The target is a thioesterase domain-containing protein from Alphaproteobacteria.

Target sequence: MSGVFDISQIQNIIDVGIPHCADIGVKVEEISEAGVVMSLPYDDRFVGNPVSGVLHGGIITTLIDSASGMCIYVKMQKYIPIATLDLRIDYLKSAVPGRDVFAKATCYRLSKQIAFVRAIAYHDDPEDPIANSVSTFMLKSTASKPLNEASKKMVDKK

Starting binder: HYYLVKEMFFDFPIGMDVIVEIYAYRGKDGKLRFVFRITLEPTEPDEEFKDLSPEEREEIALEILEERAKQAIEELEELARQ

Co-folded model of the target and the binder:
């Protein structure tokens, strides 16, 4: 089955719709029916401890929250208002200095008004995560546009 | 008979404070089992959620908490096997 997902369309939604994510360089790496993989390239600006090079914890939180929201749009094939109701992150170990961080997010349950998401952060191996996350989002509107149409309008406005 | 083993607290922006209590007990088969209890208290919602009715807020909170409690019980059951 040919995919209806387009990485550049999702990337443009992030870049235009979530300026904080655009500022830190969050990239969409993979999109599938199973979810979204996004990355945060390592950058000295995000260092919390300049001696060790360890990243600021808030940057990993931002990556996870971004991936979690995007996987809902991909799951629904719709761009609608969503609002975070709860976001929990369990940090399992420190990120390795100098390495990019990836986040994989899956919308594993979708009801009429609530989306349930699992996410992990990792360097190389999603089976060896840095952090685990569970989150919930409220779906705020039935007035929506197909994902490809919403992304197309954003690109055309350049 | 029932032992409180976990408490979870939530302050949802839809205008609901929540306590989830998970209790353990030992069944007749000798296995450790878990149940949960949810206490809800309405609060002032964030501006973007002020149009939700009290019934809608309770429904949303309960759906989230049922999922969270199930996840917590699964973790506790796994630990009990070790």

Nothing here is measured in a lab: every structure and every outcome is a computer prediction.

## Mutant 1: Leu65Ala

What happens when Leu65Ala trims a side chain in the binder's helix?

Result: The mutant is predicted to bind more tightly and becomes the parent. Neither leucine nor alanine makes a lasting contact with the target, so the contacts don't explain the gain.

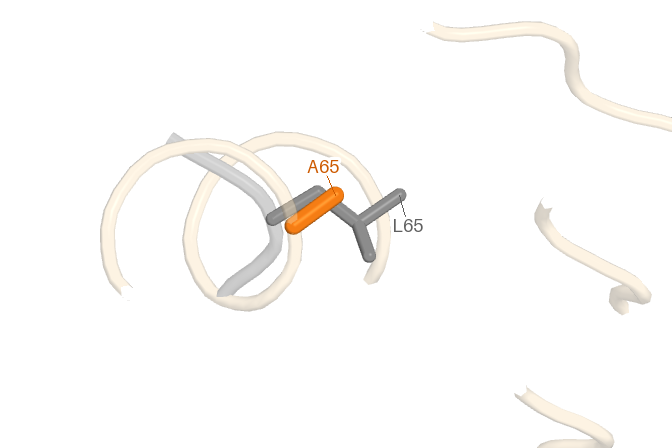
Leu65Ala, with the old side chain in gray and the new in orange; target residues are blue in these close-ups, but none is near enough to appear here. These views use one predicted model apiece and draw its polar contacts as dashes; some don't hold up in repeat predictions, and the text doesn't count them.

## Mutant 2: Pro13Asn, Phe34Tyr, Ile64Ser

How does the binder take Pro13Asn in a loop, Phe34Tyr in its third strand and Ile64Ser in the helix?

Result: Predicted binding is much weaker, with no reliable bound structure. In the parent, Pro13 rests on target Leu85, Ile64 sits against target Ile114, Phe116 and Thr136, and Phe34 has no consistent contact. Two nonpolar contact residues turn polar at once, and this mutant alone cannot say which change matters.

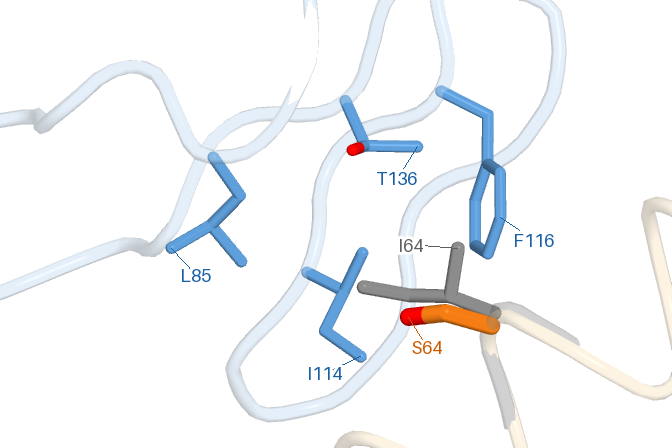
Ile64Ser overlaid on the parent complex, with target Leu85, Ile114, Phe116 and Thr136.

## Mutant 3: Pro13Asn

What does Pro13Asn do by itself?

Result: This single change is predicted to bind far more weakly, and no convincing complex forms. Proline offers target Leu85 a nonpolar ring while restricting the binder's backbone. Polar, more flexible asparagine probably gives up both advantages. This change could account for the previous result on its own.

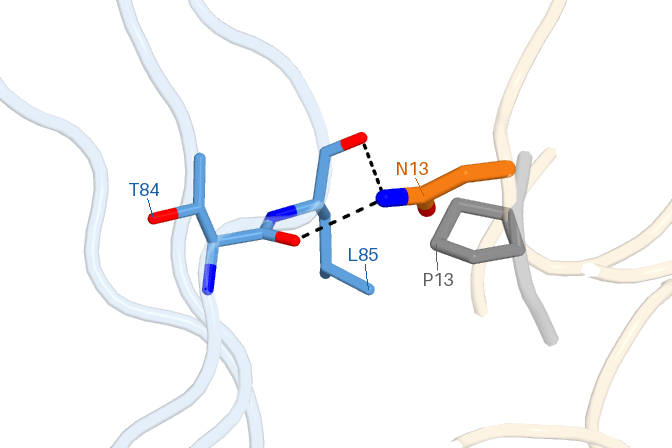
Pro13Asn beside target Thr84 and Leu85.

## Mutant 4: Phe12Trp, Arg68Ala

What comes of pairing Phe12Trp in the binder's first strand with Arg68Ala in the helix?

Result: The pair is predicted to bind much more weakly, leaving its placement uncertain. The parent's Phe12 lies against target Asp86, while Arg68 only grazes the surface around target Asp86, Phe116 and Val134. Tryptophan may be too large for its spot, but the two effects cannot be separated.

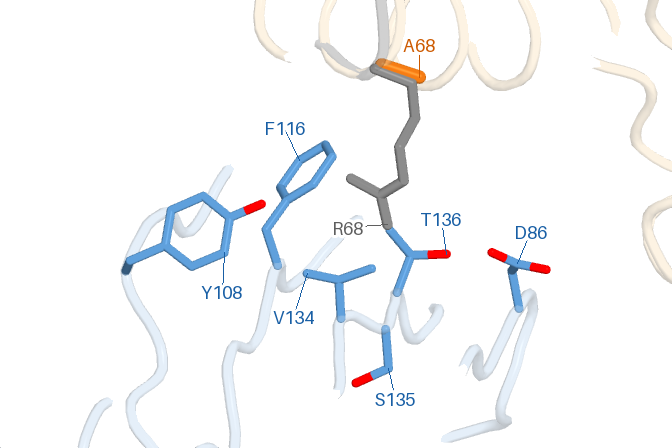
Arg68Ala overlaid on the parent complex, near target Asp86, Tyr108, Phe116, Val134 and Thr136.

## Mutant 5: Phe34Tyr, Ile64Ser, Gln71Ile

How do Phe34Tyr and Ile64Ser fare alongside another helix change, Gln71Ile?

Result: Tighter binding is predicted, and all three changes enter the parent. Ser64 trades isoleucine's nonpolar contacts for a hydrogen bond to target Thr136, a natural pairing of two hydroxyls. Position 71 makes the opposite trade, giving up glutamine's hydrogen bond to target Tyr108 for isoleucine's nonpolar contact with target Val134. Tyr34 has no steady partner.

The binder also shifts. Its Glu63 reaches target Phe116 and its Glu67 engages target Tyr108, while Phe9 and Phe10 lose hold of target Arg88 and Phe49 leaves target Leu85. No single change can take the credit, but Ile64 is evidently dispensable in this setting.

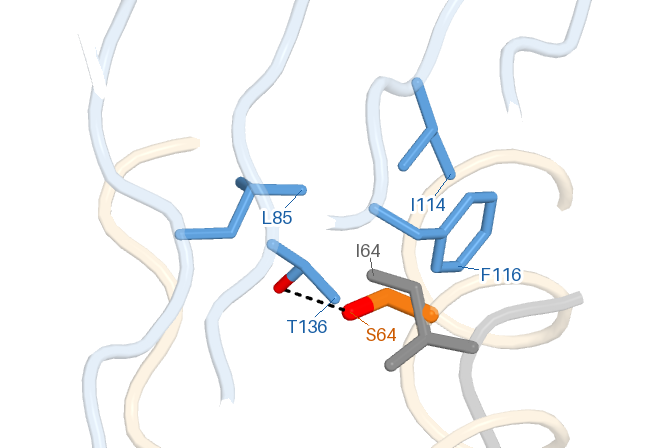
Ile64Ser among target Leu85, Ile114, Phe116 and Thr136.

## Mutant 6: Ile14Gly, Glu63Asp

What follows from Ile14Gly in a binder loop together with Glu63Asp in the helix?

Result: Binding is predicted to weaken sharply, and the model finds no dependable arrangement. Ile14 only brushes target Leu85 and Met138. Glu63 does much more: it forms a salt bridge with target Arg109, hydrogen-bonds to Ser111 and lies across Ile114 and Phe116. Aspartate keeps the charge but may lack the reach, and glycine may also loosen the loop.

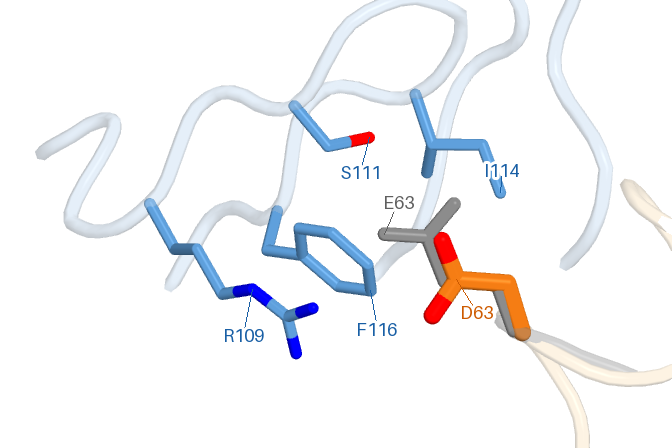
Glu63Asp overlaid on the parent complex, with target Arg109, Ser111, Ile114 and Phe116.

## Mutant 7: Ile14Val, Ser64Asn, Ile71Trp

What if the loop takes Ile14Val while the helix takes Ser64Asn and Ile71Trp?

Result: This mutant is predicted to bind far more weakly. Locally, little looks amiss. Val14 still skims target Leu85, Asn64 keeps the hydrogen bond to target Thr136, and Trp71 touches target Arg118 as well as Val134.

However, the binder moves. Its Phe49 and Ile60 gain contact with target Leu85, but Phe10 leaves target Asp86, and both Arg68 and Glu75 disengage from target Arg88. The bulkier helix residues may push the binder out of its better fit.

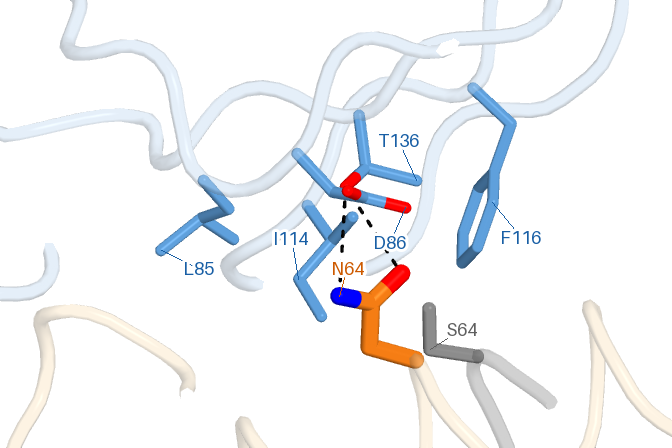
Ser64Asn with target Leu85, Asp86, Ile114, Phe116 and Thr136.

## Mutant 8: Phe10Tyr, Phe12Tyr, Glu74Arg

What is the effect of Phe10Tyr and Phe12Tyr in the first strand, plus Glu74Arg in the helix?

Result: The prediction is weaker binding. The tyrosines keep the phenylalanines' contacts, position 10 with target Asp86 and position 12 with target Leu85. Arg74 loses glutamate's faint contact with target Arg118, and binder Arg68 swaps contact with target Arg88 for a hydrogen bond to the backbone of target Val134. Burying new hydroxyls or bringing a positive charge toward Arg118 could each be costly.

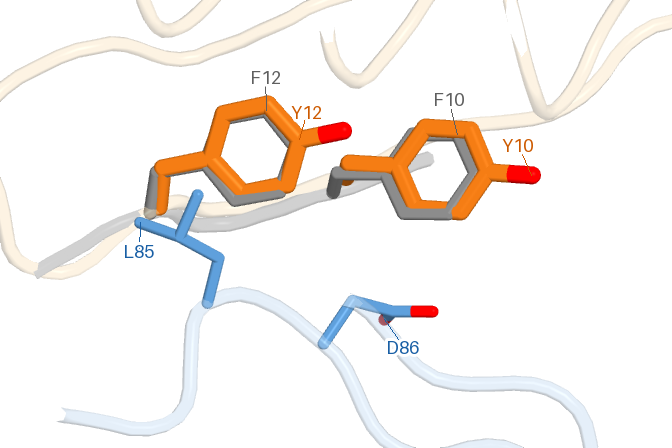
Phe10Tyr and Phe12Tyr next to target Leu85 and Asp86.

## Mutant 9: Phe49Leu, Glu63Gln, Glu67Arg

How does the binder respond to Phe49Leu in a loop, with Glu63Gln and Glu67Arg in the helix?

Result: Much weaker binding is predicted, without a trustworthy complex. The parent's Phe49 covers target Ala83, Met138 and Lys140. Its Glu67 hydrogen-bonds to target Tyr108, leans on that ring and Phe116, and joins Glu63 in pairing with target Arg109. Neutralizing one glutamate and reversing the other's charge likely turns attraction into repulsion, though the smaller leucine may contribute.

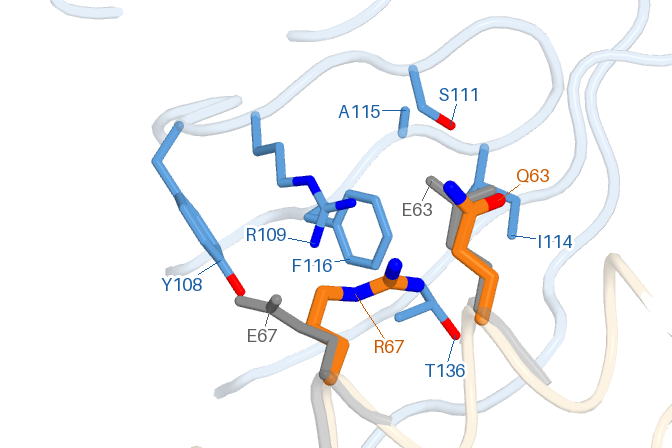
Glu63Gln and Glu67Arg overlaid on the parent complex, near target Tyr108, Arg109, Ser111, Ile114 and Phe116.

## Mutant 10: Ile60Arg, Glu63Met

What do Ile60Arg and Glu63Met do, about one helical turn apart?

Result: Together they are predicted to bind far more weakly, and the binder finds no clear seat. Ile60 normally nestles against target Gln113, Ile114 and Met138, a largely nonpolar patch that probably suits arginine poorly. Methionine could preserve some of Glu63's packing, but cannot form its salt bridge with target Arg109.

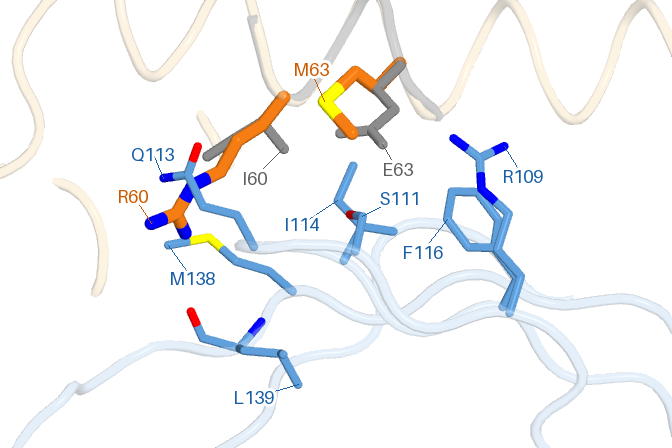
Ile60Arg and Glu63Met overlaid on the parent complex, near target Arg109, Ser111, Gln113, Ile114 and Met138.

## Mutant 11: Leu52Phe, Glu67Asp

Where do Leu52Phe in a binder loop and Glu67Asp in the helix lead?

Result: Predicted binding falls steeply, and the bound structure is unreliable. Leu52 rests on target Met138, where a phenyl ring might crowd the fit. Asp67 stays negative but is a carbon shorter, perhaps too short to serve both target Tyr108 and Arg109. Either change could be responsible.

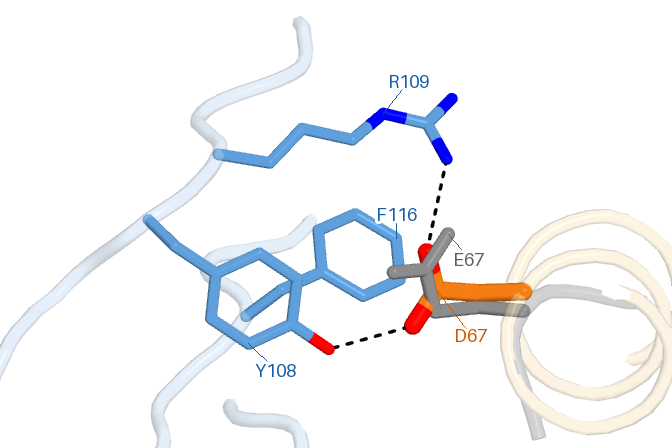
Glu67Asp facing target Tyr108, Arg109 and Phe116.

## Mutant 12: Arg68Lys

What happens when Arg68Lys exchanges one positive helix residue for another?

Result: The lysine version is predicted to bind more weakly. In the current parent, Arg68 forms a salt bridge with target Asp86 and touches Val134 and Arg88, despite sharing the latter's charge. Lysine keeps the bridge and lies against Asp86, but drops the other contacts as the binder shifts. The salt bridge alone apparently does not secure a good fit.

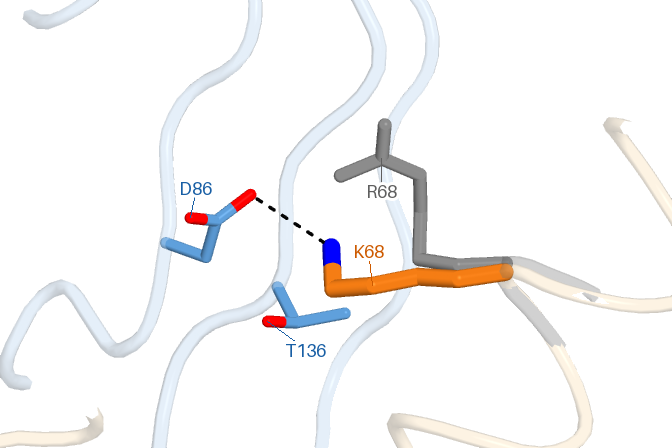
Arg68Lys with target Asp86 and Thr136.

## Mutant 13: Glu48His, Glu67Ala, Glu75Asp

What about replacing three binder glutamates through Glu48His, Glu67Ala and Glu75Asp?

Result: The trio is predicted to bind much more weakly, with no settled position on the target. Each glutamate has a positive target partner: Lys140 for the loop's Glu48, Arg109 for the helix's Glu67, and Arg88 for Glu75 farther along. Two charges disappear and the third sits on a shorter side chain, so lost salt bridges are a plausible cause.

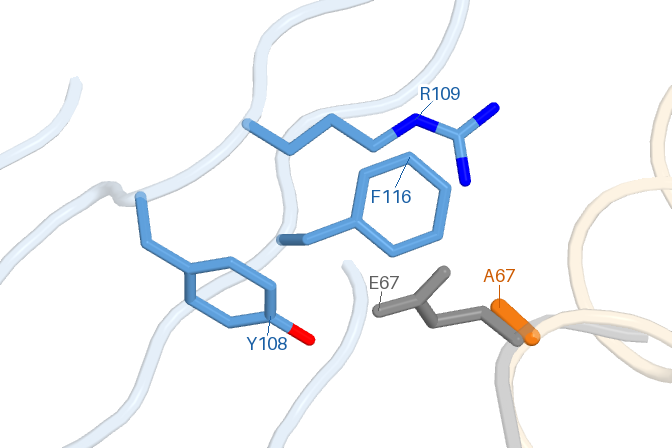
Glu67Ala overlaid on the parent complex, with target Tyr108, Arg109 and Phe116.

## Mutant 14: Glu67Lys, Glu74His

How does the helix handle Glu67Lys with Glu74His?

Result: The model predicts far weaker binding and cannot place the binder with confidence. Glu74 makes only glancing contact with target Arg118, so suspicion falls mainly on Lys67, which puts a positive charge where glutamate pairs with target Arg109.

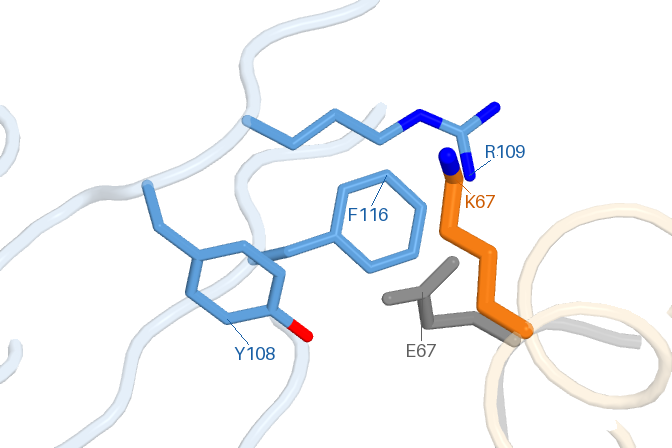
Glu67Lys overlaid on the parent complex, with target Tyr108, Arg109 and Phe116.

## Mutant 15: Phe10Arg, Glu67Gln, Glu75Trp

What does Phe10Arg in the first strand do alongside Glu67Gln and Glu75Trp in the helix?

Result: Much weaker binding is expected, and no credible complex emerges. Arg10 replaces the ring lying on target Asp86, and Trp75 cannot keep the salt bridge to target Arg88. Gln67 has glutamate's length but no charge for target Arg109. Every Glu67 replacement so far accompanies a large predicted loss, although none is tested alone.

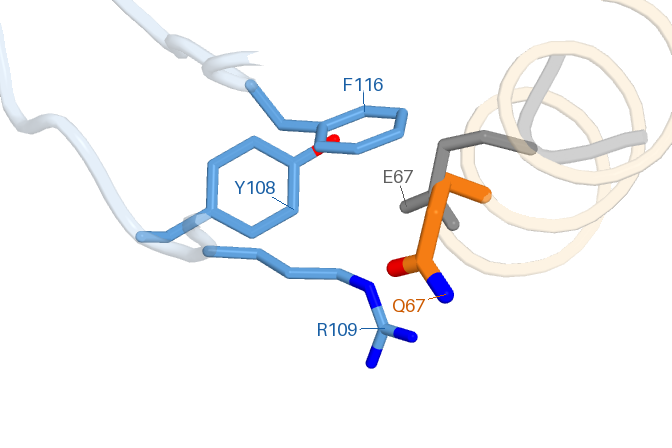
Glu67Gln near target Tyr108, Arg109 and Phe116.

## Mutant 16: Ile38Thr, Arg68Thr

What do two threonines bring, Ile38Thr in the third strand and Arg68Thr in the helix?

Result: This mutant is predicted to bind much more tightly and becomes the parent. Position 38 has no steady target contact before or after. Thr68 gives up the salt bridge to target Asp86 and only grazes that residue, Arg88, Val134 and Thr136. Binder Glu75 also loses its bridge to target Arg88.

In exchange, binder Phe9 regains a backbone hydrogen bond to Arg88, Phe10 settles against the same residue, and Ile60 reaches target Leu85. Removing a long, positive side chain beside Arg88 may let the first strand close in, which would also fit lysine's failure to help. Thr38 could contribute indirectly.

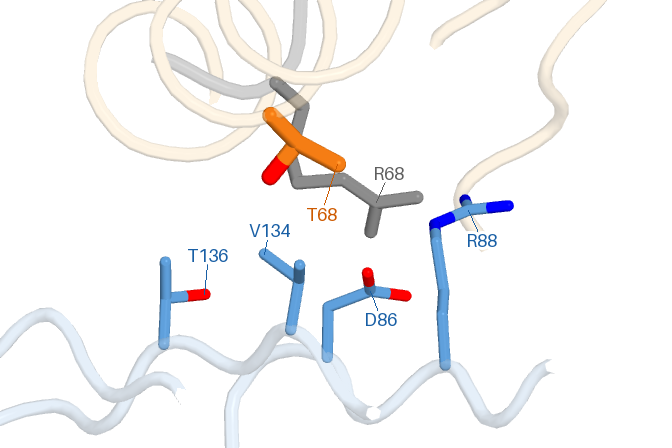
Arg68Thr among target Asp86, Arg88, Val134 and Thr136.

## Mutant 17: Phe10Leu, Phe12Trp, Glu63Gly

How do Phe10Leu and Phe12Trp in the first strand combine with Glu63Gly in the helix?

Result: They are predicted to bind far more weakly, with no well-defined complex. The changes resize both phenylalanines, Phe10 on target Asp86 and Arg88 and Phe12 on target Leu85. Glycine removes the side chain that engages target Arg109 and Ser111, and may destabilize the helix. Any of these could matter.

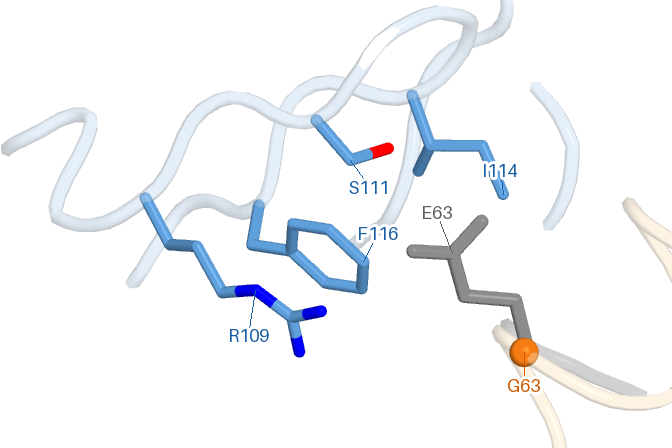
Glu63Gly overlaid on the parent complex, with target Arg109, Ser111, Ile114 and Phe116.

## What this target wants

The best design is mutant 16, predicted to bind much more tightly than the starting binder. It carries Phe34Tyr, Ile38Thr, Ile64Ser, Leu65Ala, Arg68Thr and Gln71Ile.

Final binder: HYYLVKEMFFDFPIGMDVIVEIYAYRGKDGKLRYVFRTTLEPTEPDEEFKDLSPEEREEIALESAEETAKIAIEELEELARQ

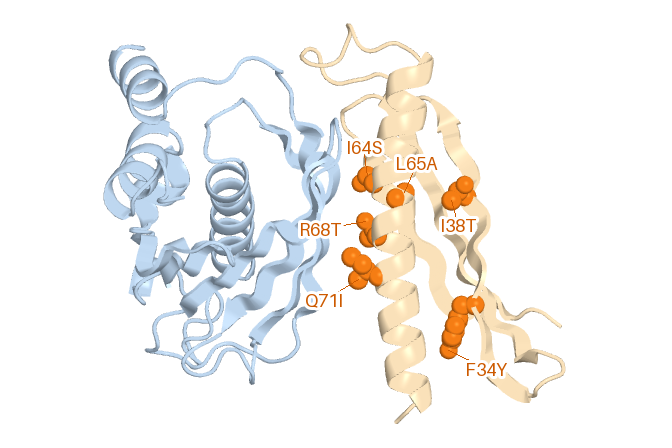
The final complex, with the target in pale blue, the binder in pale orange and the changed side chains as orange spheres.

The predictions favor full-length acidic side chains at binder positions 63 and 67, where glutamates meet target Arg109 and hydrogen-bond to Ser111 and Tyr108, respectively. Binder Glu48 and Glu74 add salt bridges to target Lys140 and Arg118.

They also favor nonpolar cover for the target's strands: binder Phe12 and Pro13 on Leu85, Phe49, Leu52 and Ile60 around Met138, and Ile71 on Val134 and Arg118. Small hydroxyl-bearing residues suit positions 64 and 68, with Ser64 bonding to target Thr136 and Thr68 apparently leaving room for binder Met8, Phe9 and Phe10 to engage target Arg88.

The predictions argue against replacing Pro13 with asparagine or putting lysine at 68, both tested alone. With less certainty, since these changes come in groups, they also disfavor shortening, neutralizing or reversing the charge of Glu63 and Glu67, placing a charge at 60, and adding bulk at 12, 64 or 71.